The starting design is an antibody Fv that sits against a helix-turn-helix transcriptional regulator from Gammaproteobacteria, using loops from both its heavy chain (HC) and its light chain (LC).

Target sequence: MRVINTAGTEIRLKSQEVCIIWFLMTGMKPRDISLFLQITEQNVSYYKRKTMKKLQVKNNFEFFSWFRCNRSMFNSEKAESYILKRSEF

Starting design: VH: QVQLVQSGAEVKKPGSSVKVSCKASGYTFTNYPLNWVRQAPGQGLEYLGIIIALYDFTNYNEKFKGRVTITADKSTSTAYMELSSLRSEDTAVYYCARINVLGDLFPDPRDVWGQGTMVTVSS VL: DVVMTQSPLSLPVTLGQPASISCRSSQSLVYKDGIHLLYWFQQRPGQSPRRLIYQASNRDSGVPDRFSGSGSGTDFTLKISRVEAEDVGVYYCMQVLQSPWTFGQGTKLEIK

Computed backbone of the complex, before any changes:
């Protein structure tokens, strides 16, 4: 997926990075993400930091603000799964 | 009605690869994780990895990273597990399985297992 | 990796008598209050595994009520109140709190 980062640069997000952005920004906690994806919490943290670096966001507030401006790029059937219907946990 | 149907038994030589198929029916294939597990003759169960077809997401047990590849064809609701550089100790029955583990947070459907695929590695 | 240790590994039982299988994890399996990510599977001879118990104590649909799971933290037990001939097979515990999922060694239940 191609997106514009906070510096105005076009970057490419890999499938894992798109997946992590979606889960984090729709309210899944890192522990729940790790269980759903069968990865460690350390891996979740690694992918989050890697993605934040590509986006040039310094904290969760900037990350969430970037996502809100770019949410339409995540408006796909990928966002809805049977498992995620209860994402308000 | 919910089924996972695997490809037939295979006999392979050391150093070759095997690709096992797992066709899903009776549920929305892309919306559930699908797991791969193996069992050597007379031995216990060993976890290989996961695919979530909706996201093209895979993760592997580190023990098999570099030799195992899990893929899916969403149009045919079929997952594939490929194991390369086969050795005699890779002789096992290979299973695909839908196993839900977040039952208190989601509906908890029954687990579904494929019938198993015997892979024999011999010269 | 979380190490799962089952005891006993072989369990000969007389028909109609109770059976008990222990499973211990190298780490706590507490996910949140009251929930332990510990699962029990049965594998009958020549068959695929089948889940019996999810989250330590919840019986799956279609599983006879003679099967029960209990335990917390690191110590878990599967009990069969009255063993029947159809209960012959290998029983596995599995944890899902940490990747990769790991299984106990299995407990082979046999009729004396």
């Amino acid at each position: 997926m191609r997106v514009i980062n906070t510096a105005g640069t076009e970057i490419r997000l890999k499938s894992q990075e798109v997946c992590i952005i979606w889960f984090l920004m729709t309210g899944m906690k890192p522990r729940d993400i790790s269980l759903f994806l069968q990865i460690t919490e350390q891996n979740v943290s690694y992918y989050k930091r890697k993605t934040m670096k590509k986006l040039q966001v310094k904290n969760n507030f900037e990350f969430f603000s970037w996502f809100r401006c770019n949410r339409s790029m995540f408006n796909s059937e990928k966002a809805e799964s049977y498992i995620l219907k209860r994402s308000e946990f | 009605q919910v089924q996972l149907v695997q490809s037939g038994a295979e006999v392979k030589k050391p150093g070759s690869s095997v690709k096992v198929s797992c066709k899903a029916s009776g549920y929305t294939f892309t919306n559930y994780p699908l797991n791969w597990v193996r069992q050597a003759p007379g031995q216990g169960l060993e976890y290989l990895g996961i695919i979530i077809a909706l996201y093209d997401f895979t993760n592997y047990n580190e023990k098999f990273k570099g030799r195992v590849t899990i893929t899916a064809d969403k149009s045919t609701s079929t997952a594939y597990m490929e194991l390369s550089s086969l050795r005699s100790e890779d002789t096992a029955v290979y299973y695909c399985a839908r196993i839900n583990v977040l039952g208190d947070l989601f509906p908890d459907p029954r687990d579904v297992w494929g019938q198993g695929t015997m892979v024999t590695v011999s010269s | 990796d979380v190490v799962m240790t089952q005891s006993p590994l072989s369990l000969p039982v007389t028909l109609g008598q109770p059976a008990s299988i222990s499973c211990r994890s190298s780490q706590s399996l507490v996910y949140k209050d009251g929930i332990h990510l510990l699962y029990w599977f049965q594998q009958r001879p020549g068959q695929s595994p089948r889940r019996l118990i999810y989250q330590a104590s919840n019986r799956d649909s279609g599983v006879p009520d003679r099967f029960s799971g209990s335990g917390s933290g690191t110590d878990f037990t599967l009990k069969i109140s009255r063993v029947e001939a159809e209960d012959v097979g290998v029983y596995y515990c599995m944890q899902v709190l940490q990747s990769p999922w790991t299984f106990g060694q299995g407990t082979k239940l046999e009729i004396k």

Numbering is sequential along each chain, and residues without an HC or LC label belong to the target. All structures and binding effects here are predicted by computation, and none is measured in a laboratory.

In CDR-H2, HC Ile52 rests on Phe36, HC Tyr55 on Cys19, and HC Phe57 on Gln16 and Leu37. CDR-H1 and CDR-H3 meet at Tyr82, and CDR-H3 also reaches Leu35 and Arg86. LC Tyr31 engages Arg31, Asp32 and Leu35, while HC Asn59, LC Ser99 and LC Trp101 hydrogen-bond to Gln38. This design is the first parent sequence, and a mutant replaces the parent only by outranking it.

Problem: What happens with HC p.Tyr55Lys in CDR-H2 and LC p.Val30Thr in CDR-L1?

Solution: The mutant ranks worse and cannot be placed reliably on the target. In the parent, HC Tyr55 covers Cys19, and the LC Val30 backbone hydrogen-bonds to Arg31. A charged lysine probably suits the nonpolar cysteine poorly, though either substitution could be responsible.

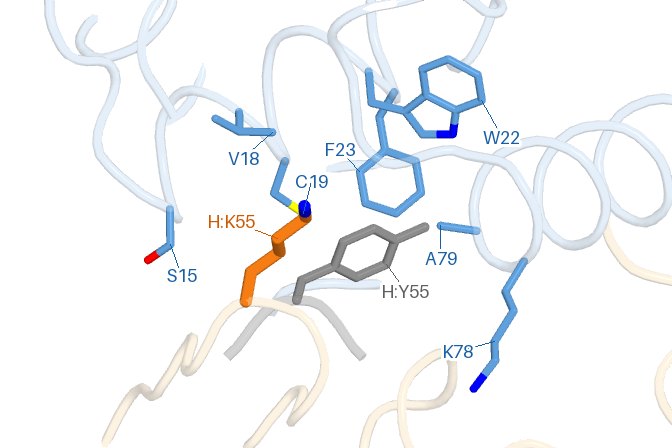
HC p.Tyr55Lys, with the old side chain gray, the new one orange, and target residues including Cys19 and Trp22 blue. These views use one predicted model apiece and draw its polar contacts as dashes; some don't hold up in repeat predictions, and the text doesn't count them.

Problem: How does HC p.Phe106Glu, in CDR-H3, fare?

Solution: It ranks about the same. The ring's packing against Arg86 disappears, and glutamate finds no lasting partner. HC Asp104 gains a salt bridge to Arg86 and HC Pro33 meets Tyr82, which may compensate.

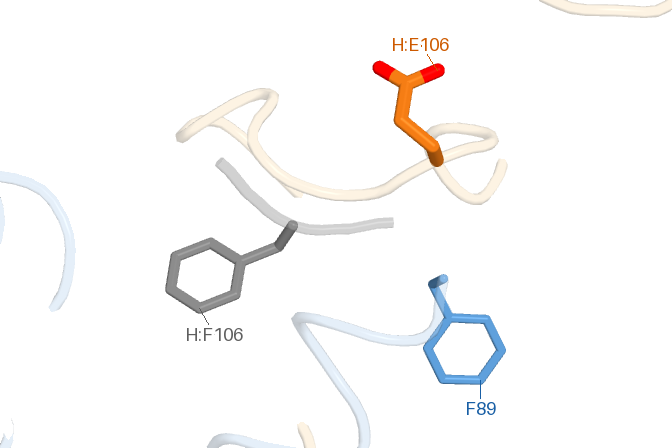
HC p.Phe106Glu with target Phe89, the old binder overlaid on the new pose.

Problem: What follows from HC p.Tyr32Val in CDR-H1 together with LC p.Tyr31Gln in CDR-L1?

Solution: The pair comes out behind in the prediction, with no dependable pose. In the parent, HC Tyr32 leans on Tyr82, while LC Tyr31 lies against Arg31 and Leu35 and hydrogen-bonds to Asp32. Losing these broad rings plausibly costs packing, but their effects cannot be separated.

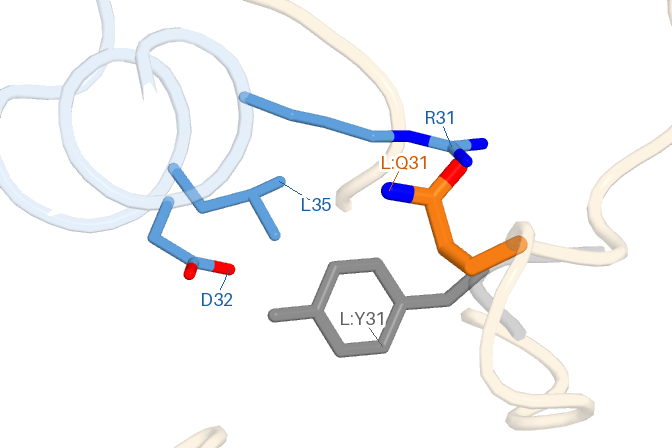
LC p.Tyr31Gln overlaid on the earlier pose, with target Arg31, Asp32 and Leu35.

Problem: What does a larger CDR-H3 ring, HC p.Phe106Trp, do?

Solution: The ranking is essentially unchanged. Tryptophan lies against Phe36, whereas phenylalanine lies against Arg86, apparently an even trade.

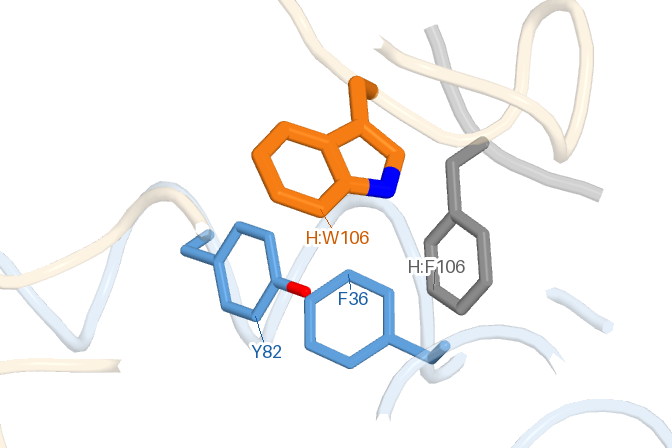
HC p.Phe106Trp with target Phe36 and Tyr82, the old binder overlaid on the new pose.

Problem: Where do HC p.Pro107Gln in CDR-H3 and LC p.Leu97Met in CDR-L3 leave the design?

Solution: It stays about level with the parent sequence. Glutamine gives up proline's contact with Tyr82 and only grazes Lys85. Methionine, like leucine, just brushes Arg31 and Leu35. LC Trp101 also loses its hydrogen bond to Gln38, and the contacts do not explain why these losses are tolerated.

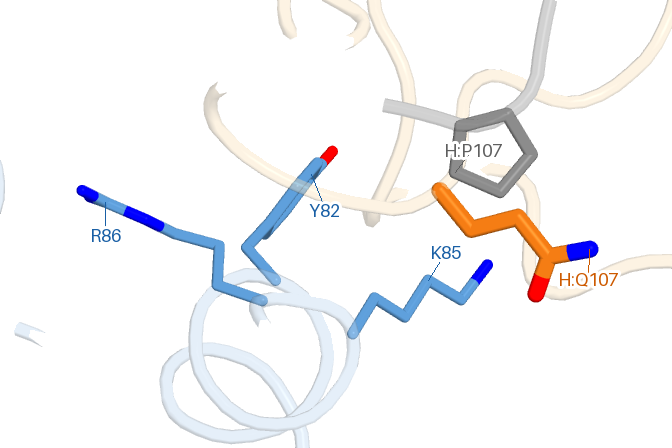
HC p.Pro107Gln with target Tyr82, Lys85 and Arg86.

Problem: How does HC p.Tyr55Gln, in CDR-H2, compare?

Solution: It is inferior by the score, and its pose is uncertain. This lone substitution removes the ring that covers Cys19, suggesting that a flexible polar side chain is a poor replacement even without a charge.

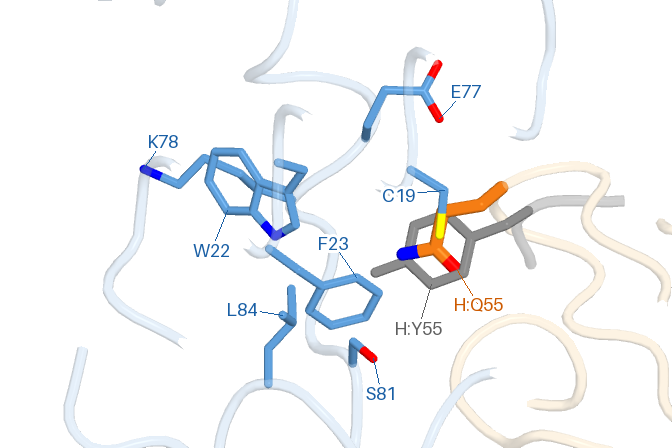
HC p.Tyr55Gln with target residues including Cys19, Trp22 and Phe23.

Problem: What is the effect of HC p.Thr58Asn in CDR-H2 with LC p.Tyr31Asp in CDR-L1?

Solution: The mutant ranks lower and has no reliable placement. HC Thr58 only skims Gln16 in the parent, so suspicion falls on the loss of LC Tyr31. Aspartate offers little surface to Leu35 and could repel Asp32, although the pairing leaves this unproven.

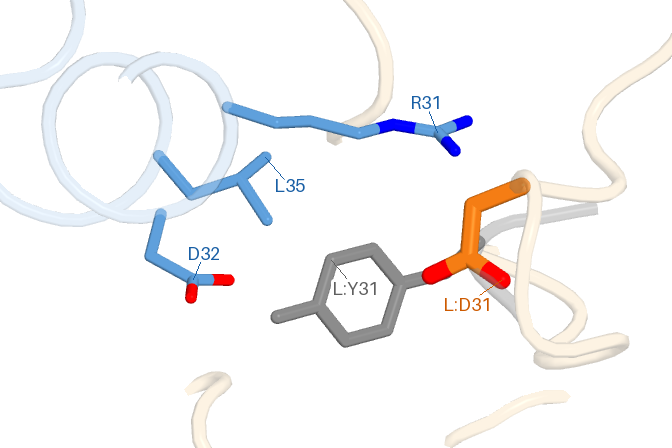
LC p.Tyr31Asp overlaid on the earlier pose, with target Arg31, Asp32 and Leu35.

Problem: What happens with LC p.Ser99Pro, in CDR-L3?

Solution: It ranks better and becomes the parent sequence. Serine touches Gln38 and hydrogen-bonds to its backbone. Proline gives up that bond but lies along Gln38, Ile39 and Thr40. The wider packing, perhaps helped by a stiffer loop, seems to outweigh the loss.

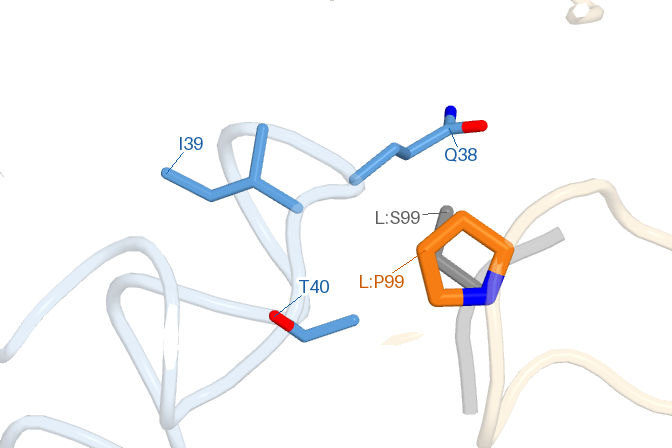
LC p.Ser99Pro with target Gln38, Ile39 and Thr40.

Problem: How do HC p.Ile52Phe in CDR-H2 and HC p.Gly103Pro in CDR-H3 fare together?

Solution: They come out far ahead in the prediction, and both are carried forward. Where isoleucine meets Phe36, phenylalanine spans a hydrophobic patch of Cys19, Phe23, Phe36 and Leu37. HC Tyr55 exchanges Phe23 for Val18, HC Phe57 gains Ile39, and HC Leu102 gains Asp32. Neither glycine nor proline at HC 103 holds a steady contact here, but proline may restrain the loop, so the credit belongs to the pair.

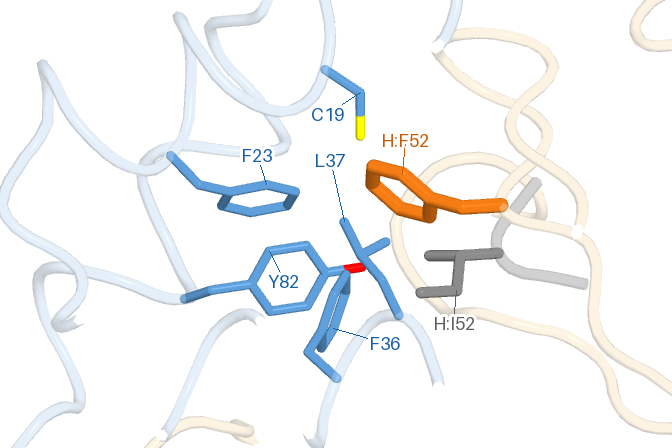
HC p.Ile52Phe with target Cys19, Phe23, Phe36, Leu37 and Tyr82.

Problem: What does HC p.Phe52Asn do at that same CDR-H2 position?

Solution: The design ranks worse. Asparagine loses Cys19 and scarcely reaches Phe23, Phe36 and Leu37, which supports the idea that this patch needs nonpolar bulk.

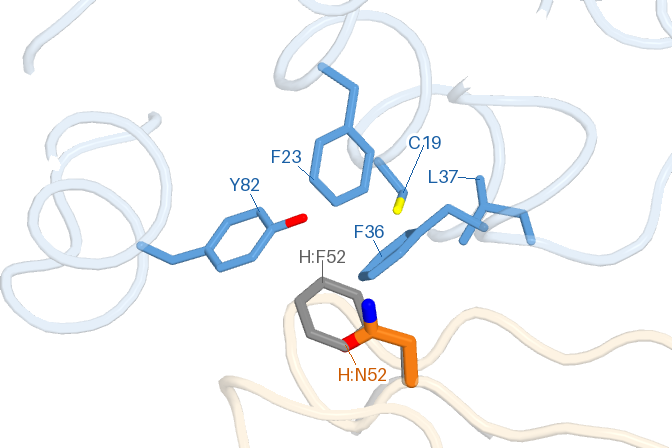
HC p.Phe52Asn with target Cys19, Phe23, Phe36, Leu37 and Tyr82.

Problem: Where does HC p.Asp56Leu, in CDR-H2, rank?

Solution: It ranks far lower, with no trustworthy pose. Aspartate only brushes Ser15, so direct contacts do not explain the drop. It may support the loop's shape or favor a water-exposed position that leucine suits poorly.

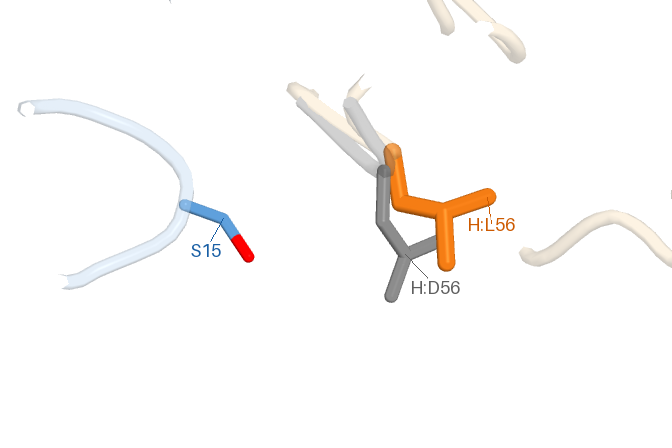
HC p.Asp56Leu overlaid on the earlier pose, with target Ser15.

Problem: What if HC p.Thr28Gln, in CDR-H1, accompanies HC p.Asp56Leu?

Solution: This mutant is also far inferior by the score, and its placement is again uncertain. HC Thr28 has no stable target contact in the parent. Since the leucine substitution causes a large drop alone, it is the likely cause here.

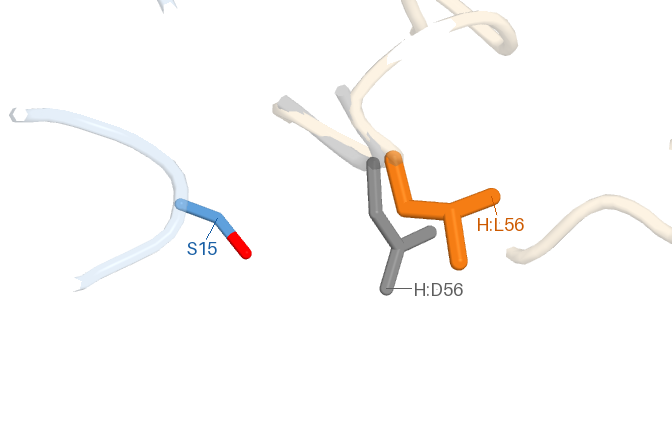
HC p.Asp56Leu from the double mutant, overlaid on the earlier pose, with target Ser15.

Problem: How does HC p.Tyr55Phe, in CDR-H2, compare?

Solution: It ranks higher and joins the parent sequence. Both rings rest on Val18, Cys19 and Trp22, so no new contact accounts for the gain. Removing the hydroxyl may make the ring easier to bury on this nonpolar surface, consistent with the poorer lysine and glutamine mutants.

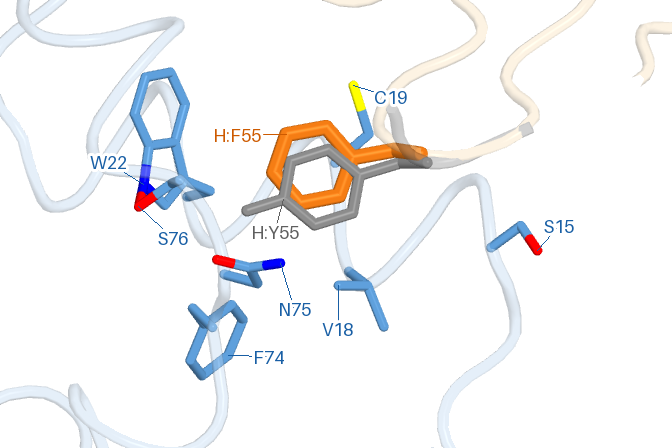
HC p.Tyr55Phe with target residues including Val18, Cys19 and Trp22.

Problem: What comes of HC p.Leu102Lys and HC p.Phe106Leu, both in CDR-H3?

Solution: The prediction is roughly a tie. HC Leu102 touches Met28, Asp32 and Phe36, whereas lysine forms a salt bridge with Asp32 and rests on Leu35. HC 106 switches from Phe89, its partner in the current parent, to Phe36. Other contacts shift too, with HC Leu105 leaving Arg86 for Asp32 and Phe36, so gains and losses may cancel.

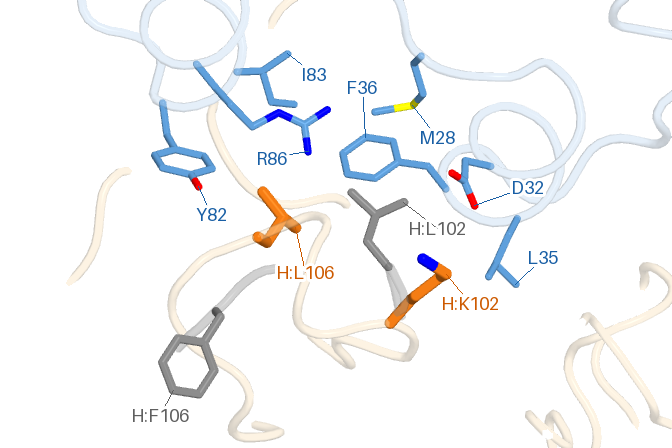
HC p.Leu102Lys and HC p.Phe106Leu with target residues including Met28, Asp32, Leu35 and Phe36.

Problem: What is the effect of HC p.Asn31Ser in CDR-H1 with HC p.Asn100Tyr in CDR-H3?

Solution: The mutant ranks about even with its parent. The shorter serine reduces packing on Tyr82 to a light touch, and tyrosine merely grazes Arg86 from a position with no steady contact before. HC Asp104 gains a salt bridge to Arg86 as HC Leu105 lets go of it, and HC Leu102 takes over Leu35 from HC Pro103. These look like balanced exchanges.

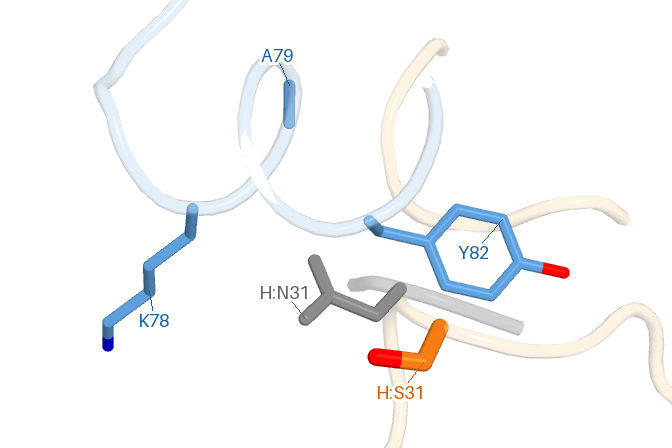
HC p.Asn31Ser with target Lys78, Ala79 and Tyr82.

Problem: What happens when HC p.Asp104Asn removes a charge from CDR-H3?

Solution: The ranking hardly moves. Aspartate only skims Ser87 in this parent, and asparagine has no steady partner, so there seems little to lose. Neighbors rearrange, giving up contacts with Met28 and Arg86 and adding others with Asp32 and Phe36.

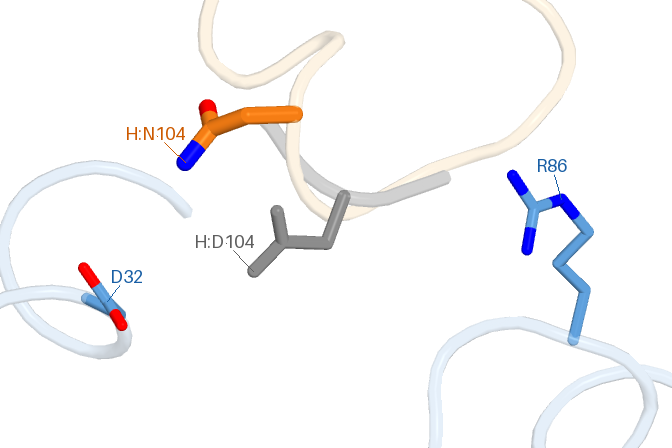
HC p.Asp104Asn with target Asp32 and Arg86.

Problem: How does HC p.Leu102Val, in CDR-H3, fare?

Solution: It comes out neither ahead nor behind. Valine keeps Asp32 and Phe36 and swaps Met28 for Leu35, which HC Pro103 releases. A smaller nonpolar side chain appears sufficient here.

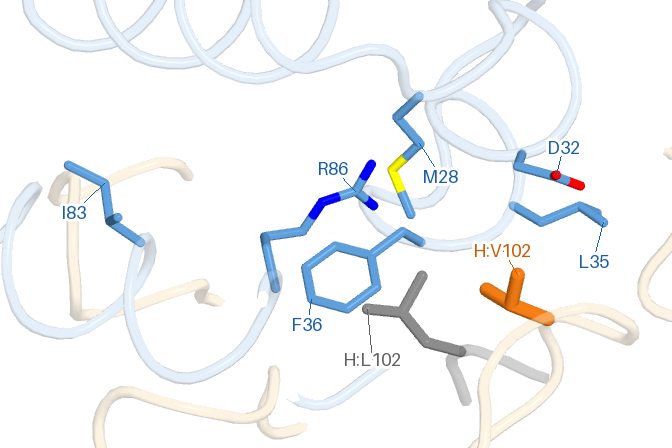
HC p.Leu102Val with target residues including Met28, Asp32, Leu35 and Phe36.

The best design overall carries HC p.Ile52Phe, HC p.Tyr55Phe, HC p.Gly103Pro and LC p.Ser99Pro. It ranks far better than the start, and its interface is predicted with confidence.

Final design: VH: QVQLVQSGAEVKKPGSSVKVSCKASGYTFTNYPLNWVRQAPGQGLEYLGIIFALFDFTNYNEKFKGRVTITADKSTSTAYMELSSLRSEDTAVYYCARINVLPDLFPDPRDVWGQGTMVTVSS VL: DVVMTQSPLSLPVTLGQPASISCRSSQSLVYKDGIHLLYWFQQRPGQSPRRLIYQASNRDSGVPDRFSGSGSGTDFTLKISRVEAEDVGVYYCMQVLQPPWTFGQGTKLEIK

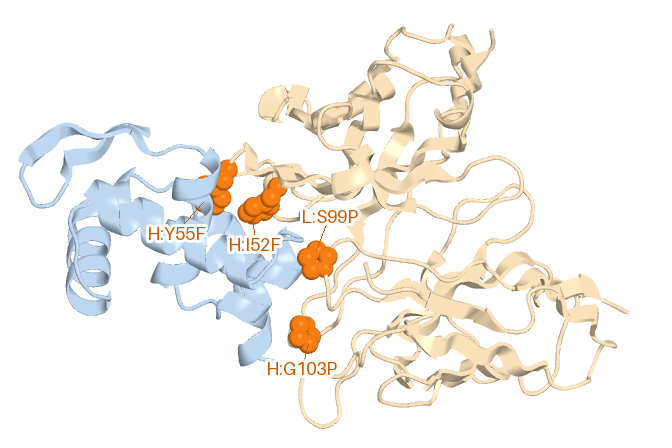
The whole final complex, with the target pale blue, the binder pale orange, and side chains that differ from the start as orange spheres.

Against this target, the predictions favor nonpolar aromatic rings in CDR-H2: HC Phe52 over Cys19, Phe23, Phe36 and Leu37, and HC Phe55 over Val18, Cys19 and Trp22, with HC Phe57 alongside. They favor LC Pro99 against Gln38 through Thr40, where HC Asn59 and LC Trp101 supply hydrogen bonds to Gln38. They also support LC Tyr31 beside Arg31, Asp32 and Leu35, and HC Pro103 beside Leu35, although both are tested only in pairs.

HC 102, 104 and 106 accept varied side chains, and new salt bridges from that loop bring no clear predicted gain. The changes to avoid are a small polar residue at HC 52, a flexible polar or charged one at HC 55, probably the loss of the ring at LC 31, and above all leucine in place of HC Asp56, however slight that aspartate's contact with the target appears.